User: The target is a WXG100 family type VII secretion target from Nocardia.

Target sequence: MPTPIEVLNWDVSGLQAVADNATRIAEAIITASNTMHGTIYSLGWKGDARSAAEGRADREQAQMRAIATAYDDLSTACAGAARDMAHAISEIRTILQHYVALPVTVGDDWSISGARGHGA

Starting nanobody, numbered sequentially: QVQLQESGGGLVQAGGSLRLSCAASGTDISTRSMGWYRQAPGKEREFVATIRWSGSTKYADSVKGRFTISRDNAKNTVYLQMNSLKPEDTAVYYCAVVRFGLRTDPSDVYYWGQGTQVTVSS

Predicted structure:
């Protein structure tokens, strides 16, 4: 179980970076897939060779789009996790800041005990 | 189920402004890339604008500087502010949930809205 100070130091930027990188990978895969697919279709194949080449191009595009979709799904999941963590951290920070104004101490096990400091 | 409901379309004089809204349900737009596309009669749907969940945007060259995409995550709503409208902007405008970040190809859309008509008279 994390301590209050550990929770306040959680940094969602790692999840945000993973989400952003996953989206960029998906974008790159789709760009490459579209270029490769268009190139194959433009090569002027004839007859049975044309049918075979176009079928392979379509299957490879479908595979690349499935991979890109997985990265896009990872991005969505990581963005959602980052948002939820940031919200939770903000709520906890607000609660803990309330106790900073009181003569109490918040322990590493989340317990609250009195008489924080004698200077007040 | 995901539903996208556009509103705010209509008839406007050239040089005028409109603001389109897209209310989403069944999906959380705060984790999604969202976009606007348009389709004039006899033409294919074309990209207008996208906004990534992180706030990054991209615009078609034909609307850059005149249109602004934005969103309100608390209302689960996406907007398209259209200024300095031209007759060439006449089309049905579609809200979309877009896959793969700031992609512009209509084949990269997860979900389409119902569309709203925008007509710009000269």
């Amino acid at each position: 179980m994390p301590t209050p100070i550990e929770v306040l130091n959680w940094d969602v930027s790692g999840l945000q970076a993973v989400a952003d990188n996953a989206t960029r990978i998906a974008e790159a895969i789709i760009t490459a897939s579209n270029t490769m697919h268009g190139t194959i279709y433009s090569l002027g194949w004839k007859g049975d060779a044309r049918s075979a080449a176009e079928g392979r191009a379509d299957r490879e595009q479908a595979q690349m789009r499935a991979i890109a979709t997985a990265y896009d799904d990872l991005s969505t999941a990581c963005a959602g996790a980052a948002r939820d963590m940031a919200h939770a951290i903000s709520e906890i920070r607000t609660i803990l800041q309330h106790y900073v104004a009181l003569p109490v101490t918040v322990g590493d096990d989340w317990s609250i005990s009195g008489a924080r400091g004698h200077g007040a | 189920q995901v539903q996208l409901q556009e509103s705010g379309g209509g008839l406007v004089q050239a040089g005028g402004s409109l603001r389109l809204s897209c209310a989403a349900s069944g999906t959380d737009i705060s984790t999604r890339s969202m976009g606007w596309y348009r389709q004039a009669p006899g033409k294919e749907r074309e990209f207008v604008a996208t906004i990534r969940w992180s706030g990054s945007t991209k615009y078609a060259d034909s609307v850059k500087g005149r249109f602004t995409i934005s969103r309100d995550n608390a209302k689960n709503t996406v907007y398209l502010q259209m200024n300095s409208l031209k007759p060439e902007d006449t089309a049905v405008y579609y809200c979309a949930v877009v896959r793969f970040g700031l992609r512009t190809d209509p084949s990269d859309v997860y979900y389409w809205g119902q569309g709203t008509q925008v007509t710009v008279s000269s």

Model: All structures and outcomes here come from computational prediction, and no binding has been measured.

User: The first trial combines T31R, G101L and Y110F in the binder. What happens?

Model: Binder T31 rests against target T76 and A79, while G101 and Y110 only graze the target. Predicted affinity is lower, and the starting sequence remains the working design. No reliable pose emerges. Added bulk at 31 or 101 may be hard to accommodate, but the mutations cannot be separated.

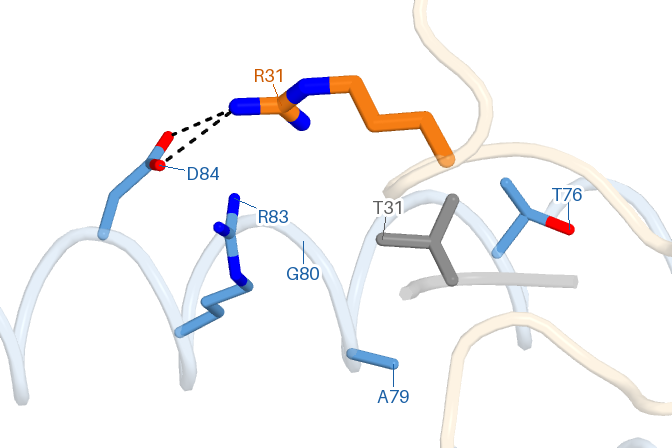
T31R near target T76, A79 and R83, with the old side chain gray, the new one orange and target residues blue. The close-ups each come from a single predicted structure, whose polar contacts are dashed; only those that persist from model to model count as bonds in the text.

User: What about W53S, F100G and Y110D?

Model: W53 lies against target Q16, A19 and A79, and Y110 is peripheral. F100 covers target A26, I30, A68, T69 and D72, and its backbone hydrogen-bonds to D72. The trio gives lower predicted affinity and is dropped. Its placement is uncertain, plausibly because two large aromatic contacts disappear.

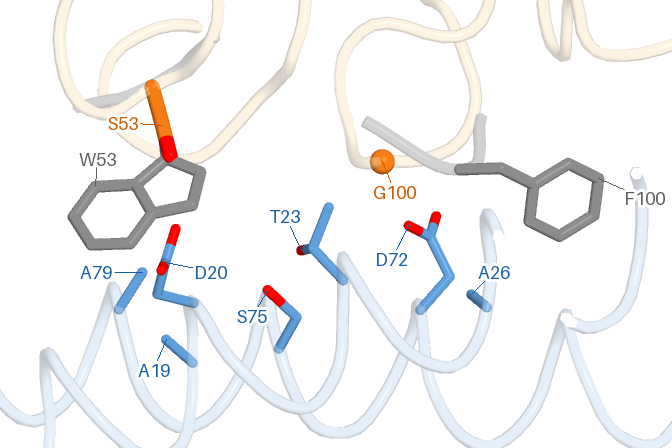
F100G and W53S, overlaid on the earlier pose, near target A19, A26, D72 and A79.

User: And S56G with R103V?

Model: S56 has no stable contact, while R103 touches target I30 and hydrogen-bonds to target T31. Predicted affinity is much higher, making this the working design. V103 keeps the I30 contact. Elsewhere, W53 gains a hydrogen bond to target T23, D28 packs against target R83, and R52 gains packing on target R24 but loses its salt bridge to D20. A compact hydrophobic residue may suit I30 better, though G56 could contribute through loop flexibility.

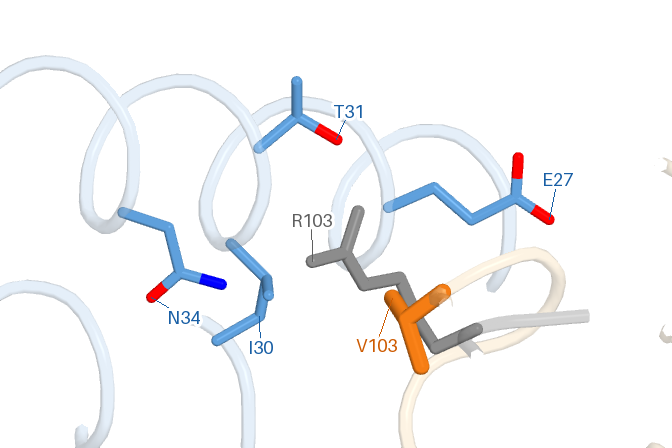
R103V beside target E27, I30 and T31.

User: What does F100S do alone?

Model: It removes the CDR3 ring that spans target A26, I30, A68, T69 and D72. The result is far lower predicted affinity, so F100 stays. The model finds no dependable pose, suggesting that a small polar side chain cannot cover this partly hydrophobic patch.

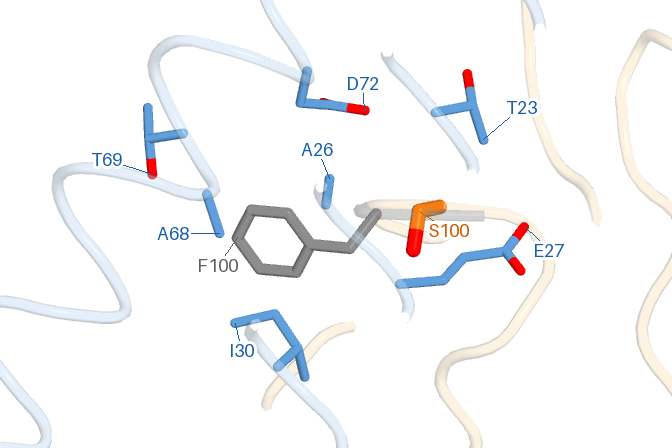
F100S, overlaid on the earlier pose, among target A26, I30, A68 and T69.

User: How do R52Q, R99S and S107E fare?

Model: R52 touches target T23 and R24 and forms a salt bridge with E27. R99 hydrogen-bonds to target T69 near R65, which S107 brushes. With predicted affinity much lower, all three are discarded. The pose is unresolved, and losing the salt bridge is one possible cause.

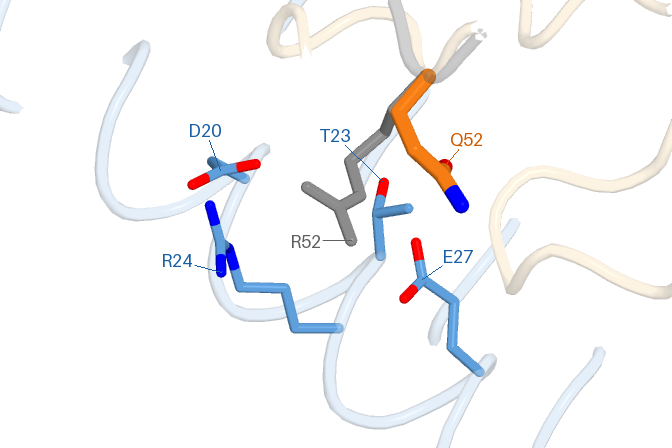
R52Q, overlaid on the earlier pose, near target T23, R24 and E27.

User: Next come S30K, T31R and F100Y.

Model: S30 skims target R83, binder T31 contacts target A79, and F100 occupies its patch around target I30. Predicted affinity is far lower, and the working design stands. No convincing complex forms. Two new positive charges near R83 could be repelled, although neither is tested alone.

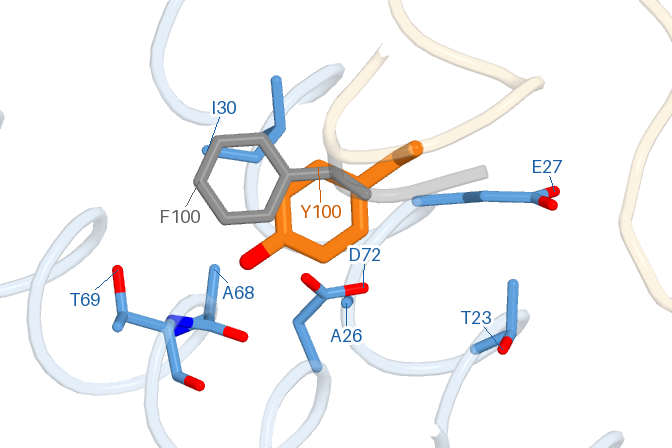
F100Y, overlaid on the earlier pose, among target A26, I30, T69 and D72.

User: What about T31I?

Model: The binder's threonine packs against target A79. Isoleucine gives higher predicted affinity and joins the working design. It reaches target G80 and R83 as well as A79. A larger nonpolar side chain probably fits well over these small helix residues and the arginine's hydrocarbon stem.

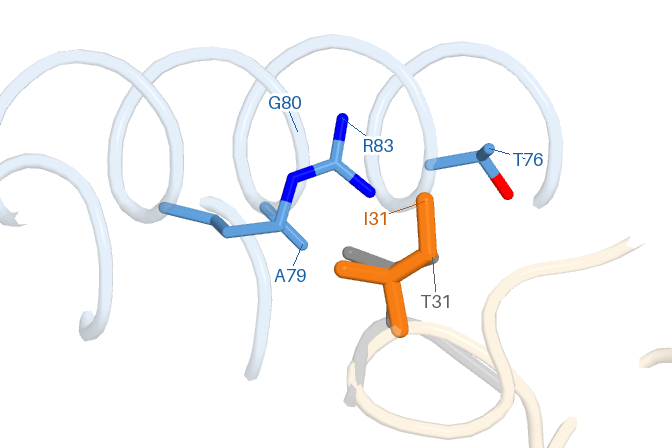
T31I against target A79, G80 and R83.

User: And D28F with G101M?

Model: D28 forms a salt bridge with target R83, and G101 lightly touches target T23 and E27. This pair has much lower predicted affinity and is set aside. With no trustworthy pose, either the lost charge pairing or crowding at 101 could be responsible.

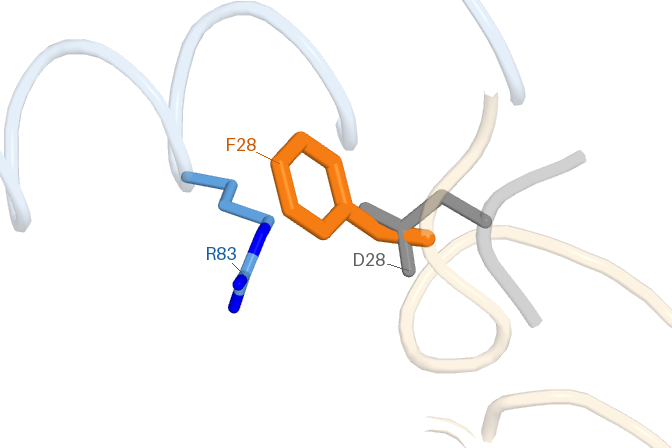
D28F beside target R83.

User: What follows from L102T, D108S and Y110V?

Model: L102 lies against target E27 and hydrogen-bonds to it through the backbone. D108 pairs with target R65, and Y110 now hydrogen-bonds to target D72. Predicted affinity is far lower, so none is kept. The binder has no clear placement, perhaps because several CDR3 contacts are disturbed together.

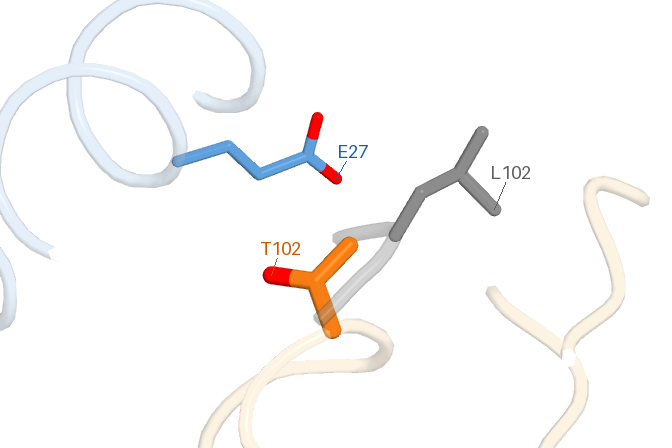
L102T beside target E27.

User: How about F100Y with G101H?

Model: F100 fills the patch around target I30, and neighboring G101 sits close to target T23 and E27. Much lower predicted affinity leaves the working design unchanged. No firm pose is found. Histidine may crowd the target helix, but tyrosine's share is unknown.

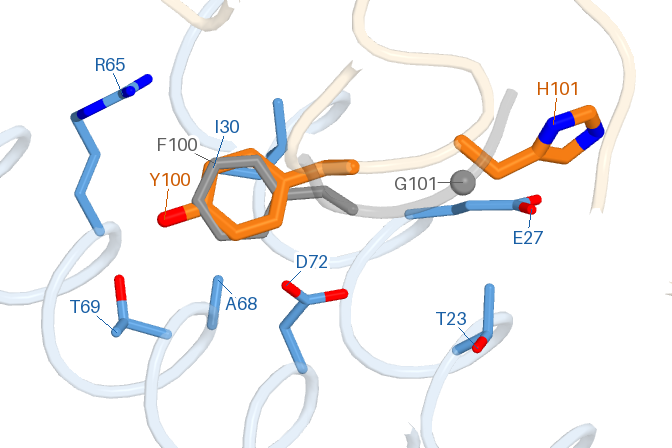
F100Y and G101H, overlaid on the earlier pose, near target T23, E27, I30 and D72.

User: What does L102K do?

Model: Leucine meets target E27 through both packing and a backbone hydrogen bond. For lysine, predicted affinity is far lower, and leucine stays. The pose is uncertain despite the opportunity for charge pairing with E27. Leucine's shape or hydrophobicity may matter more.

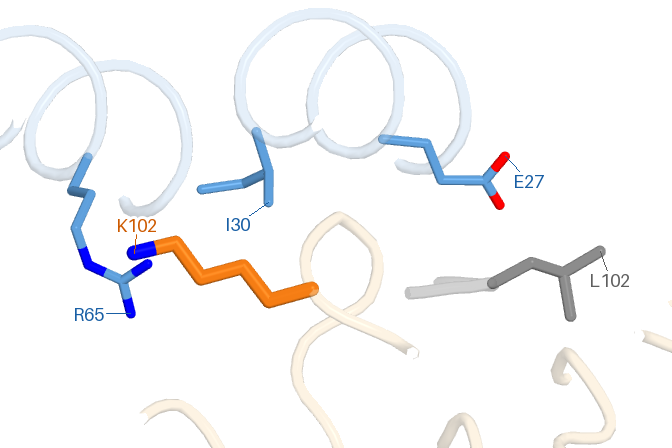
L102K, overlaid on the earlier pose, near target E27, I30 and R65.

User: And R52W?

Model: R52 lies along target T23 and R24, near R24's like charge, and bridges to E27. Predicted affinity is much lower, so arginine is retained. Tryptophan packs against target D20, T23 and R24 but cannot form the salt bridge. Despite minor gains elsewhere, hydrogen bonds from W53 to target T23 and from L102 to target E27 vanish. The ring seems to unsettle its neighbors.

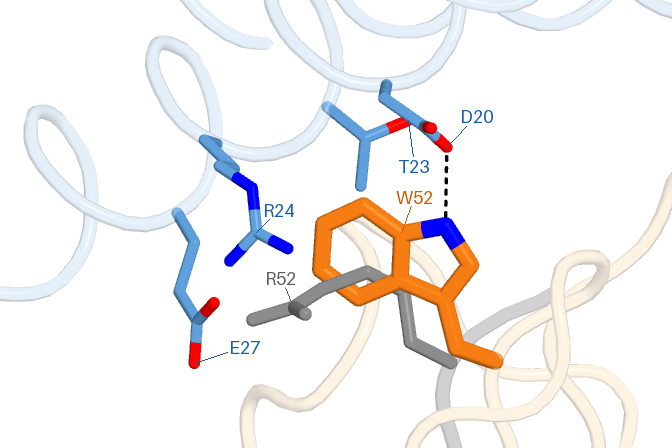
R52W among target D20, T23, R24 and E27.

User: What happens with R52A and F100Y?

Model: These replace the partner of target E27 and the ring beside target I30. The pair is not adopted, as predicted affinity is lower. A52 makes no lasting contact, whereas Y100 keeps phenylalanine's contacts and adds a hydrogen bond to target T69. Tyrosine can therefore fit in the model, and the missing arginine is the likelier cost.

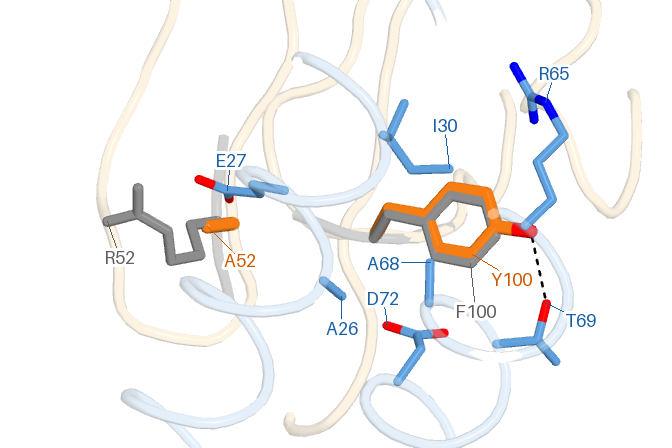
F100Y and R52A with target E27, I30, T69 and D72.

User: What about S30T, D105G and S107D?

Model: The original residues only brush target R83, N34 and R65, respectively. Predicted affinity is higher, and all three enter the working design. T30 and D107 remain marginal contacts, and G105 has no steady one. V103 gains packing against target E27, while F100 loses target A26. These contacts do not clearly explain the gain.

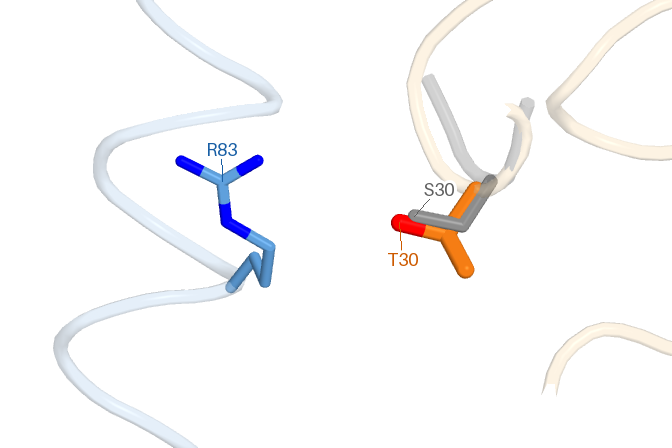
S30T beside target R83.

User: And I31V, R52N and F100P?

Model: I31 covers target A79, G80 and R83, R52 pairs with target E27, and F100 rests on target I30, A68 and T69. Far lower predicted affinity rules out this combination. No reliable pose remains, plausibly because three central side chains shrink at once.

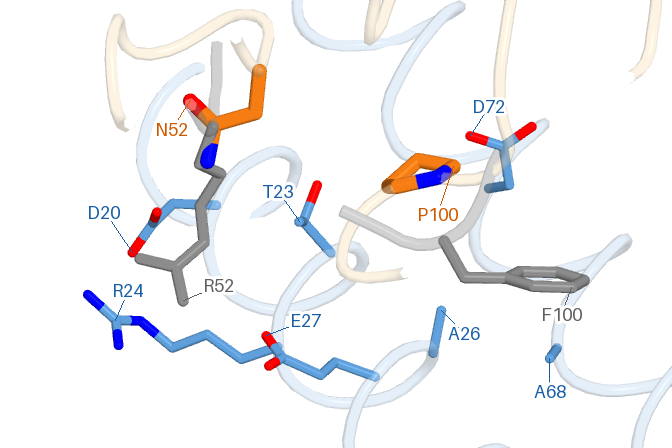
F100P and R52N, overlaid on the earlier pose, near target T23, E27, A68 and D72.

User: What does G101P do?

Model: Glycine makes only glancing contact with target T23 and E27. With proline, predicted affinity is much lower, so G101 stays. The model cannot place the binder confidently. Every replacement tried here is larger and less flexible in its backbone, so the loop may need glycine's small size or conformational freedom.

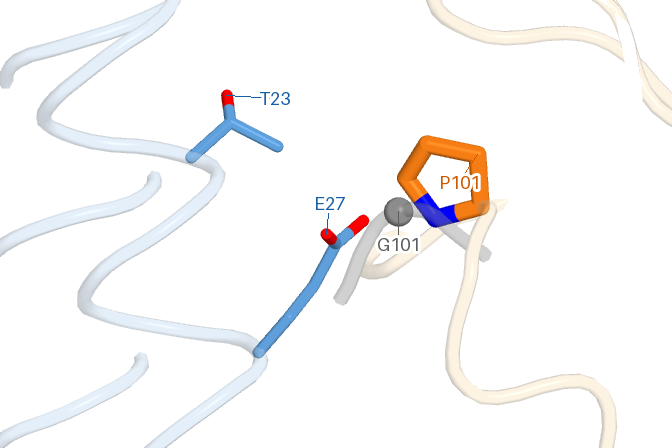
G101P, overlaid on the earlier pose, beside target T23 and E27.

User: Which design is best overall?

Model: It carries S30T, T31I, S56G, R103V, D105G and S107D. Its predicted affinity is much higher than the starting nanobody's, with moderate confidence in the modelled interface.

Final sequence: QVQLQESGGGLVQAGGSLRLSCAASGTDITIRSMGWYRQAPGKEREFVATIRWSGGTKYADSVKGRFTISRDNAKNTVYLQMNSLKPEDTAVYYCAVVRFGLVTGPDDVYYWGQGTQVTVSS

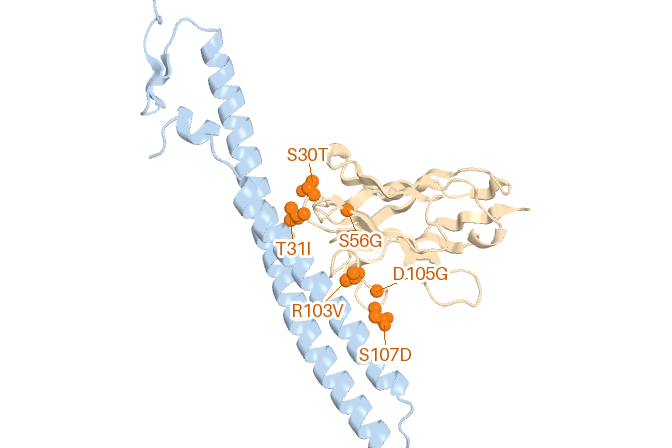
The whole final complex, with the target pale blue, the binder pale orange and side chains that differ from the start as orange spheres.

User: What does this target want from a binder?

Model: The predictions favor aromatic and nonpolar side chains across its helices: F100 on target I30, A68 and T69, W53 on target A19 and A79, and I31 on target A79, G80 and R83. L102 and V103 cover target E27, with V103 also reaching I30.

Around these, the favored design pairs binder R52 with target E27, D28 with target R83, and D108 with target R65. Hydrogen bonds link W53 to target T23 and S75, S54 to target D20, and Y110 to target D72. Single mutations support the choices at 31, 52, 100, 101 and 102, while the others rest on combined mutations or modelled contacts.

The predictions argue against losing the ring at binder position 100, replacing G101 or R52, and putting lysine at 102. More tentatively, they disfavor added positive charge at binder positions 30 and 31, near target R83.